The target is a Tsi6 domain-containing protein.

Target sequence: MEIHIPQTAIEYVDRALIMANRRYEANRSKQELESISSLEVMYDSIVQQLTFVRRILTGEEKDKARLWELTFGTYSAKEFDASDPVFFDRLGDAFFIASQIRQGLKVRLPHEVDPNYETRERELRAKYPQEFKP

Starting minibinder sequence: SAEDLIFAVFSPKRMLAYLAFLTDRGFRLDDDADRLSVERVVEVLSDPSSPQSERREAVSRFLRANPEALPPLLRAVARTFGGSAAARRAAAR

Modelled complex:
Amino acid sequence: MEIHIPQTAIEYVDRALIMANRRYEANRSKQELESISSLEVMYDSIVQQLTFVRRILTGEEKDKARLWELTFGTYSAKEFDASDPVFFDRLGDAFFIASQIRQGLKVRLPHEVDPNYETRERELRAKYPQEFKP
Amino acid sequence: SAEDLIFAVFSPKRMLAYLAFLTDRGFRLDDDADRLSVERVVEVLSDPSSPQSERREAVSRFLRANPEALPPLLRAVARTFGGSAAARRAAAR
């Protein structure tokens, strides 16, 4: 079975952003009449940060120095590496791209530097099929 | 070695995520003469022409300069594998 590997930096960031929005909305649905949870604040921050990275990639945003203020990579390592491994994976791709941009490097895509990228993706999809239903 | 285990488990993006996390906790080499930093590791890990030995050396130099970073990285490896005996044994050292 052929799987789609993103071919542009925007595709990697959009894949993470779609999942971040899903996590944000799913968490909000559980928080009906209560105060904003720490997870809601974190998901909203991640959505805003990924949106900023996307705007850098499209040229809508010019201030690349603000990429040094990004925290979603550390959120991912602290919060998601065991509890939400698919989201951790998507955030890792976006953070890898953002880290190169902020250092002024020529952007290389995650699948271009990891020869095992497709194998890891197949394993991820096999382990968490519910995350990849249409 | 512990570095061998870490490299066997972690993709470049996962290594970056954990090094960034550890840098936020104060694990950093900020010595111009040594130039061992997370920024240098990012440069090496994101270069598709870098041989595996160069990638390994960049991370190993960071860990030698920041020995307190090794136990948290090994614990992350153990969590990733669900506590495999080899990963947990390495983390305990």
């Amino acid at each position: 079975m052929e799987i789609h590997i993103p071919q542009t930096a925007i595709e990697y960031v959009d894949r993470a952003l779609i999942m971040a929005n899903r996590r944000y909305e799913a968490n909000r649905s559980k928080q009906e009449l209560e105060s904003i949870s720490s997870l809601e604040v974190m998901y909203d921050s991640i959505v805003q940060q990924l949106t900023f990275v996307r705007r850098i990639l499209t040229g809508e945003e010019k201030d690349k120095a603000r990429l040094w203020e990004l925290t979603f990579g550390t959120y991912s390592a602290k919060e998601f590496d065991a509890s939400d491994p698919v989201f951790f994976d998507r955030l890792g791709d976006a953070f890898f791209i953002a880290s190169q941009i902020r250092q002024g490097l020529k952007v290389r895509l995650p699948h271009e530097v990891d020869p095992n990228y497709e194998t890891r993706e197949r394993e991820l999809r096999a382990k968490y099929p519910q995350e990849f239903k249409p | 070695s512990a570095e061998d285990l870490i490299f066997a488990v972690f993709s470049p993006k996962r290594m970056l995520a954990y090094l960034a996390f550890l840098t936020d906790r104060g694990f950093r080499l900020d010595d111009d003469a040594d130039r061992l930093s997370v920024e240098r590791v990012v440069e090496v890990l994101s270069d598709p022409s870098s041989p595996q030995s160069e990638r390994r050396e960049a991370v190993s130099r960071f860990l030698r300069a920041n020995p307190e970073a090794l136990p948290p990285l090994l614990r992350a490896v153990a969590r990733t594998f669900g506590g495999s005996a080899a990963a947990r044994r390495a983390a305990a050292r």

All structures and effects on binding described here are computed by a model, not measured.

The first candidate changes binder glutamate 43 to tyrosine in helix 3, where the glutamate rests against target Leu105. It is predicted to underperform the starting design, which remains the current lead. The model cannot place this variant reliably, so its contacts are unknown, though a rigid aromatic ring may fit less easily here than a flexible side chain.

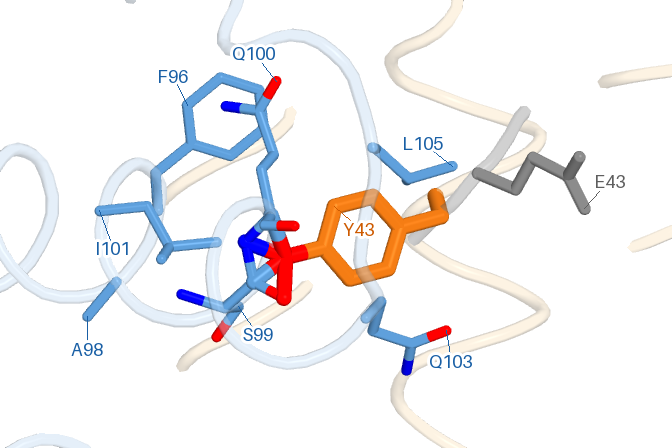
Glutamate 43 to tyrosine near target Gln100, Gln103 and Leu105, with the old side chain in gray, the new one in orange and target residues in blue. Each close-up shows one of several predicted models, with close polar atoms joined by dashes; some don't hold up in repeat predictions, and the text doesn't count them.

Phenylalanine 21 to tyrosine alters a ring in binder helix 2 that lies against target Thr74, Ala77 and Lys78. The variant is predicted to bind more strongly and becomes the current lead. Tyr21 keeps the same partners, and binder Arg14 gains a salt bridge to target Asp81. The added hydroxyl may suit this partly polar patch while the ring preserves the packing.

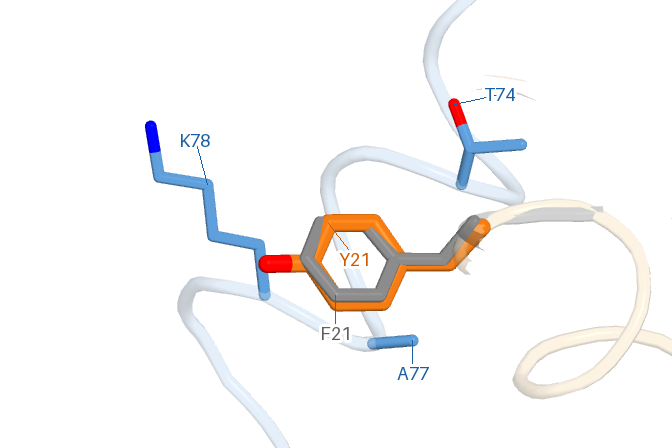
Phenylalanine 21 to tyrosine, beside target Thr74, Ala77 and Lys78.

Alanine 86 to glutamate adds a charge in binder helix 5, at a position with no consistent target contact. Predicted binding holds about level, and the substitution is not kept. The glutamate also stays clear of the target, which probably explains the lack of effect.

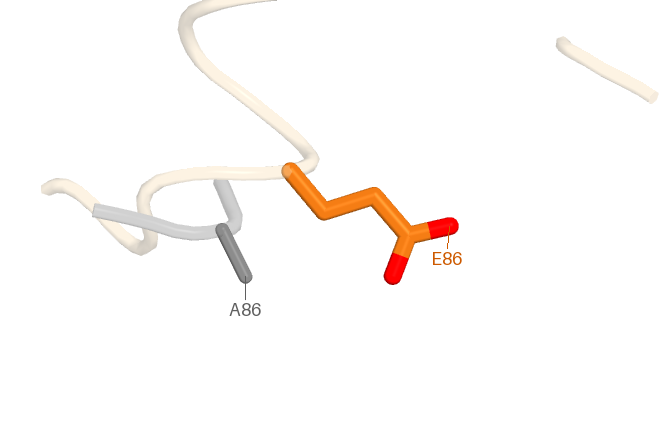
Alanine 86 to glutamate, with the old binder overlaid on the new pose and no target residue close enough to draw.

Leucine 16 to phenylalanine enlarges a residue in binder helix 2 that sits against target Phe95 and Phe96. In the model, this candidate underperforms the current lead, and leucine stays. No dependable bound arrangement emerges. Although both side chains are hydrophobic, the space beside the target's rings may accommodate leucine better than another ring.

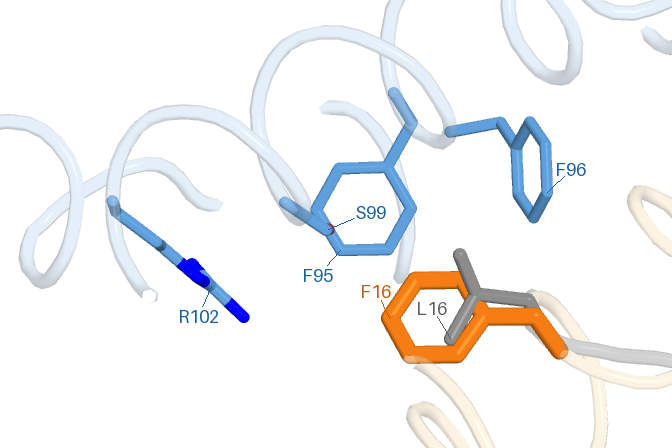
Leucine 16 to phenylalanine, with target Phe95, Phe96, Ser99 and Arg102.

Alanine 8 to serine adds a hydroxyl in binder helix 1, where the alanine only grazes target Arg120. The variant is expected to bind more strongly and is carried forward. Ser8 has no persistent target contact, and the salt bridge from binder Arg14 to target Asp81 disappears. The contacts do not explain the gain, but they suggest that this bridge is dispensable.

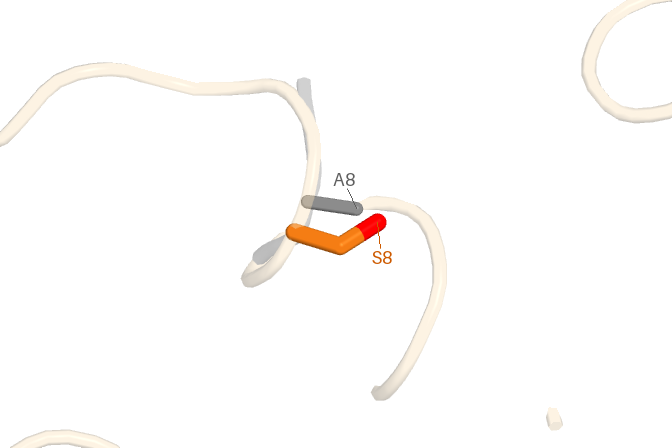
Alanine 8 to serine, with no target residue near enough to show.

Leucine 45 to glutamine puts a polar group into binder helix 3, where the leucine lightly brushes target Phe96 and Val113. Computed binding worsens sharply, so leucine is retained. Glutamine keeps the same faint contacts, but binder Arg55 loses its hydrogen bond to the backbone of target Val113. Leu45 may therefore act indirectly, through packing within the binder that positions other interface residues.

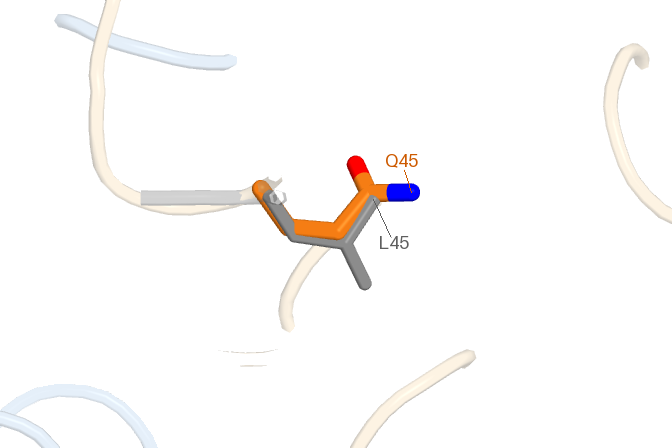
Leucine 45 to glutamine, with no target residue within drawing range.

Valine 38 to tyrosine places a larger side chain at a site in binder helix 3 that does not regularly reach the target. The candidate is predicted to outperform the current lead and replaces it. Tyr38 just reaches target Arg102, while binder Arg79 gains packing against target Asp81 and binder Pro12 loses its packing against target Phe96. The longer reach or a small shift of the interface could account for the benefit.

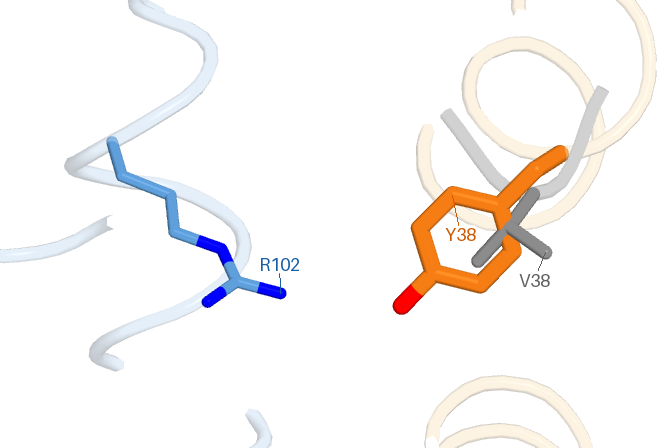
Valine 38 to tyrosine, beside target Arg102.

Arginine 14 to isoleucine removes a charge from binder helix 2, where the arginine leans on target Phe88. The variant is predicted to bind about as strongly as the current lead and is not adopted. Ile14 still meets Phe88, and binder Thr80 comes into contact with target Asp81. In this background, a hydrocarbon side chain appears able to supply the packing that arginine provides.

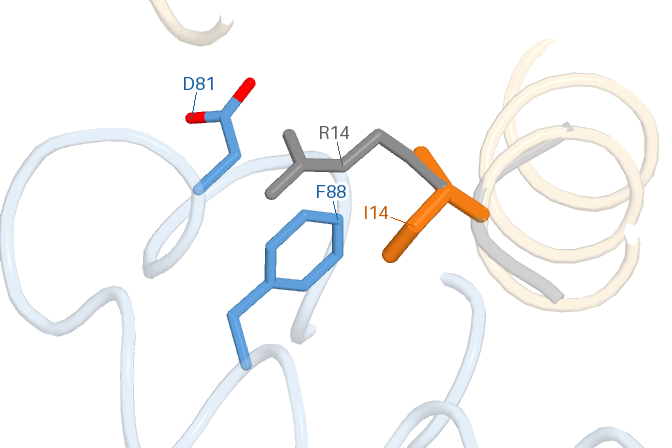
Arginine 14 to isoleucine, with target Asp81 and Phe88.

Valine 42 to arginine introduces a long, charged side chain in binder helix 3, where the valine nestles against target Ser99 and Gln103. Modelled binding falls steeply, and valine stays. The variant has no trustworthy placement on the target. A site suited to compact valine may be unable to absorb either the bulk or the charge.

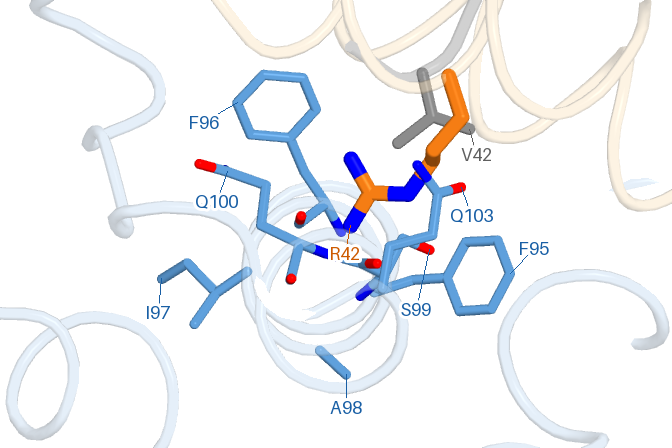
Valine 42 to arginine, overlaid on the earlier design's pose near target Phe96, Ser99 and Gln103.

Proline 12 to glutamine alters the beginning of binder helix 2, where the proline contacts target Val113 and Asp114. This candidate is predicted to underperform the current lead by a wide margin and is dropped. Its bound position is uncertain. Proline's rigid ring plausibly both shapes the start of the helix and offers a compact packing surface, roles that flexible glutamine would fill poorly.

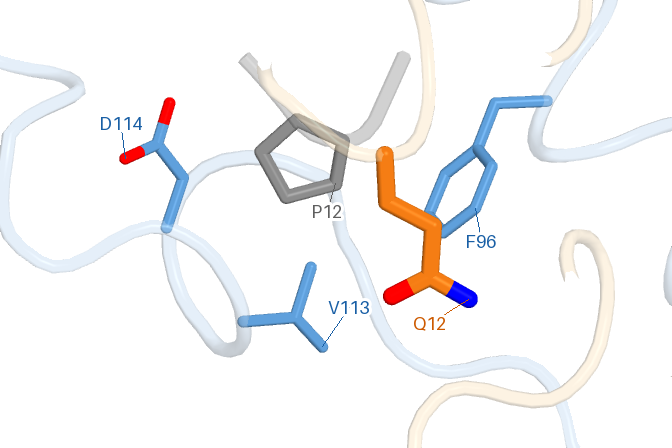
Proline 12 to glutamine, with target Phe96, Val113 and Asp114.

Tyrosine 18 to isoleucine replaces a residue in binder helix 2 that lies against target Ala77, Asp81 and Phe88 and hydrogen-bonds to Asp81. The variant is expected to bind far less strongly, so tyrosine remains. The model settles on no convincing complex. Isoleucine lacks both the ring and the hydroxyl, and this substitution alone cannot separate their contributions.

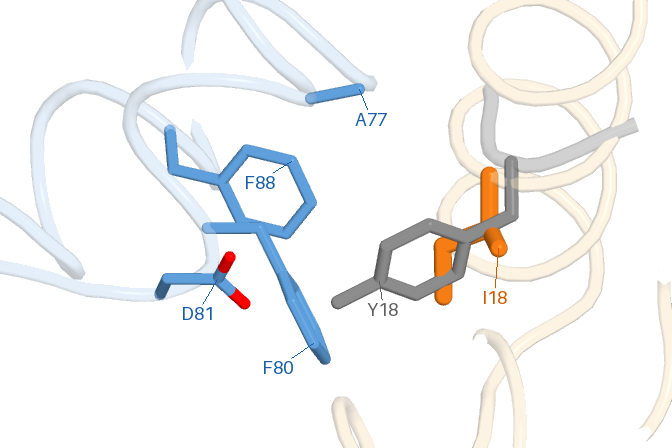
Tyrosine 18 to isoleucine, among target Ala77, Phe80, Asp81 and Phe88.

Valine 42 to threonine swaps a methyl group for a hydroxyl at the binder helix 3 site facing target Ser99 and Gln103. Predicted binding worsens greatly, and the current lead is unchanged. The complex is too uncertain to assign contacts. Because threonine is close to valine in size, bulk cannot explain both this result and the one with arginine. A need for a nonpolar side chain would fit both.

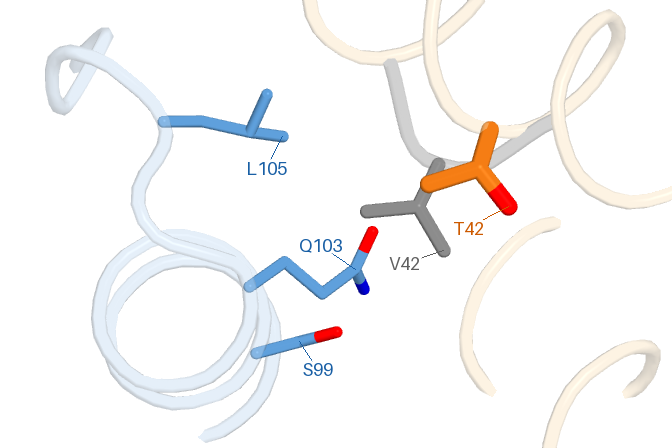
Valine 42 to threonine, with target Ser99, Gln103 and Leu105.

Tyrosine 18 to phenylalanine removes only the hydroxyl through which this binder helix 2 residue bonds to target Asp81. The candidate falls far behind the current lead in the model and is set aside. The ring still meets target Ala77, Asp81 and Phe88, but the hydrogen bond is gone. Binder Lys13 also loses its hydrogen bond to the backbone of target Asp89, and binder Arg79 its packing against Asp81. A new salt bridge from binder Arg14 to Asp81 and contact between binder Glu39 and target Trp68 do not compensate. Together with the isoleucine result, this points to the hydroxyl as a key feature.

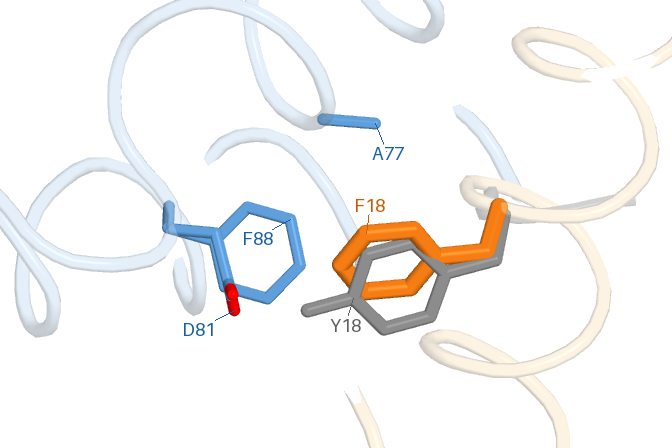
Tyrosine 18 to phenylalanine, beside target Ala77, Asp81 and Phe88.

Leucine 45 to phenylalanine enlarges the binder helix 3 residue that skims target Phe96 and Val113. The variant is predicted to bind much less strongly and is not kept. It cannot be positioned on the target with confidence. Since glutamine also fares badly, the site probably depends on leucine's shape as well as its hydrophobicity.

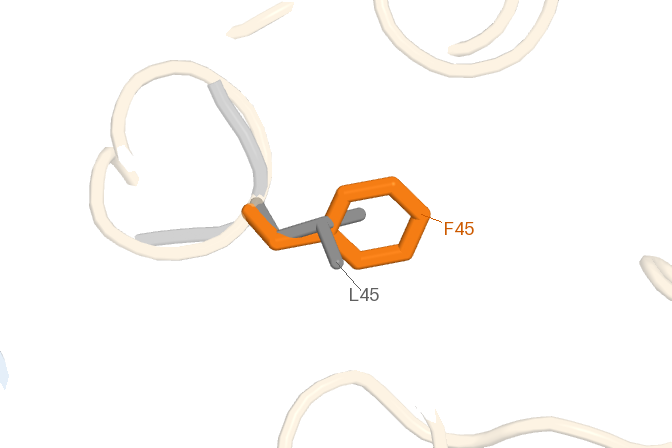
Leucine 45 to phenylalanine, overlaid on the earlier design's pose, with no target residue close enough to draw.

Lysine 13 to methionine neutralizes a residue in binder helix 2 that forms salt bridges with target Asp89 and Asp93, hydrogen-bonds to the Asp89 backbone and rests on target Gly92, Asp93 and Phe96. Computed binding roughly holds, and lysine is retained. Met13 gives up the polar interactions, keeps Gly92 and Phe96, and reaches target Pro110, Asp114 and Tyr117, while binder Thr80 meets target Asp81. The added packing may offset the lost charge pairing.

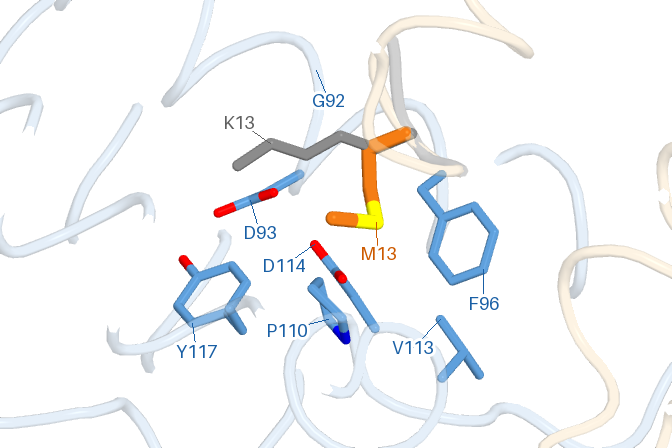
Lysine 13 to methionine, with target Gly92, Asp93, Phe96, Pro110, Asp114 and Tyr117.

Alanine 17 to aspartate introduces an acid in binder helix 2, where the alanine lightly contacts target Gly73, Ala77, Phe88 and Phe95. The candidate is predicted to underperform the current lead severely, and alanine stays. No reliable complex is obtained. A likely cause is the cost of burying a larger, charged group against a mostly nonpolar surface.

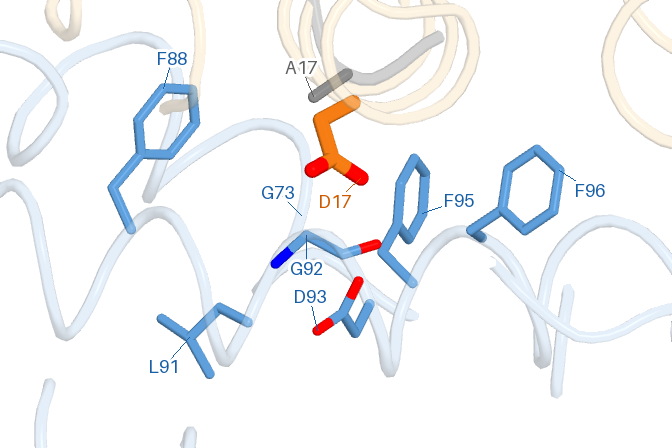
Alanine 17 to aspartate, overlaid on the earlier design's pose near target Gly73, Phe88, Gly92 and Phe95.

Alanine 69 to leucine adds hydrophobic bulk in binder helix 5, at a position without lasting target contact. The variant is expected to bind more strongly and becomes the current lead. Leu69 does not engage the target either, although binder Thr80 now rests against target Asp81. That contact also appears in candidates that merely match the current lead of their time, so it is an incomplete explanation. Better packing within the binder is a possibility.

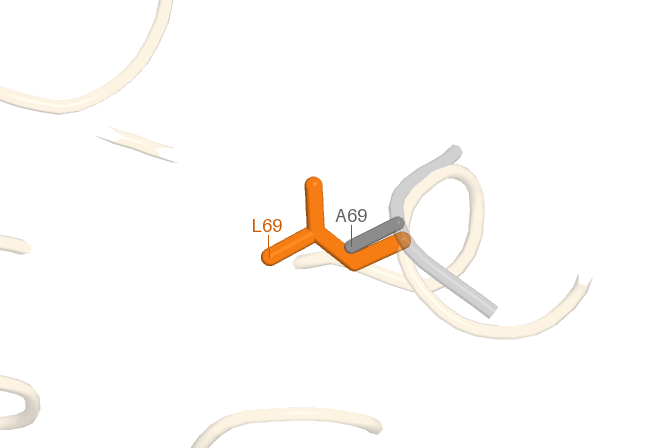
Alanine 69 to leucine, with no target residue near enough to show.

Arginine 14 to isoleucine, now in the Leu69 background, again replaces the binder helix 2 residue lying against target Phe88. Predicted binding worsens, and arginine is kept. Ile14 preserves the Phe88 contact and binder Val9 gains a backbone hydrogen bond to target Arg120, so the contacts do not account for the decline. The earlier, neutral version brings binder Thr80 against target Asp81, which the current lead already achieves, and that gain may mask a cost of removing arginine.

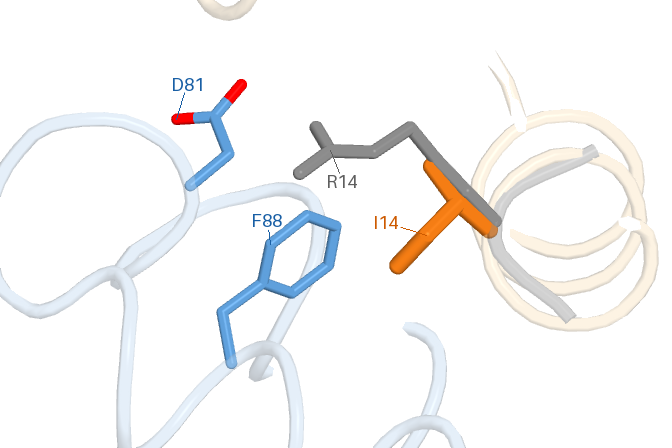
Arginine 14 to isoleucine, shown beside target Asp81 and Phe88.

The best design overall combines alanine 8 to serine, phenylalanine 21 to tyrosine, valine 38 to tyrosine and alanine 69 to leucine. It is predicted to bind far better than the starting design, and its interface is modelled with confidence.

Final binder sequence: SAEDLIFSVFSPKRMLAYLAYLTDRGFRLDDDADRLSYERVVEVLSDPSSPQSERREAVSRFLRANPELLPPLLRAVARTFGGSAAARRAAAR

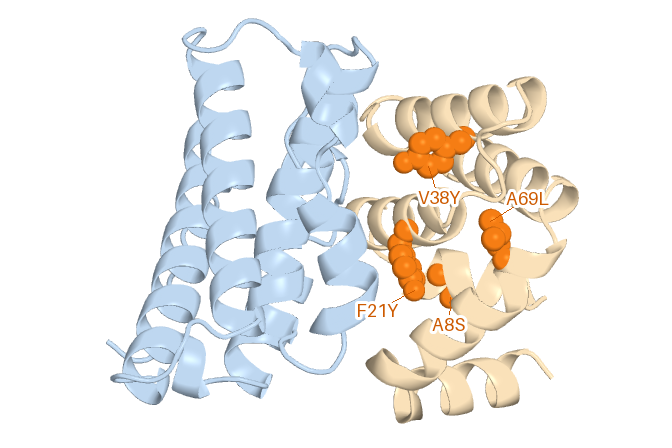
The whole final complex, with the target in pale blue, the binder in pale orange and the side chains that differ from the start as orange spheres.

The predictions favor a binder whose helix 2 covers target Phe88, Phe95 and Phe96 with closely fitted side chains and places polar groups around them. On that helix, they prefer rigid Pro12, aliphatic Leu16, small nonpolar Ala17, Tyr18 with its hydroxyl bonded to target Asp81, and tyrosine over phenylalanine at position 21. Binder position 13 accepts either lysine, paired with target Asp89 and Asp93, or methionine with broader packing. Arginine is the safer choice at position 14.

On binder helix 3, the predictions favor compact, nonpolar Val42 against target Gln103, Glu43 against target Leu105, Tyr38 near target Arg102, and Leu45 as a probable internal support. Binder Arg79 and Thr80 add contacts with target Asp81, while binder Ser8 and Leu69 are favored without directly engaging the target. The substitutions to avoid, by these predictions, are those that add charge at binder position 17, add charge or polarity at 42, put aromatic rings at 16 or 43, replace Pro12 or Leu45, or remove the hydroxyl of Tyr18.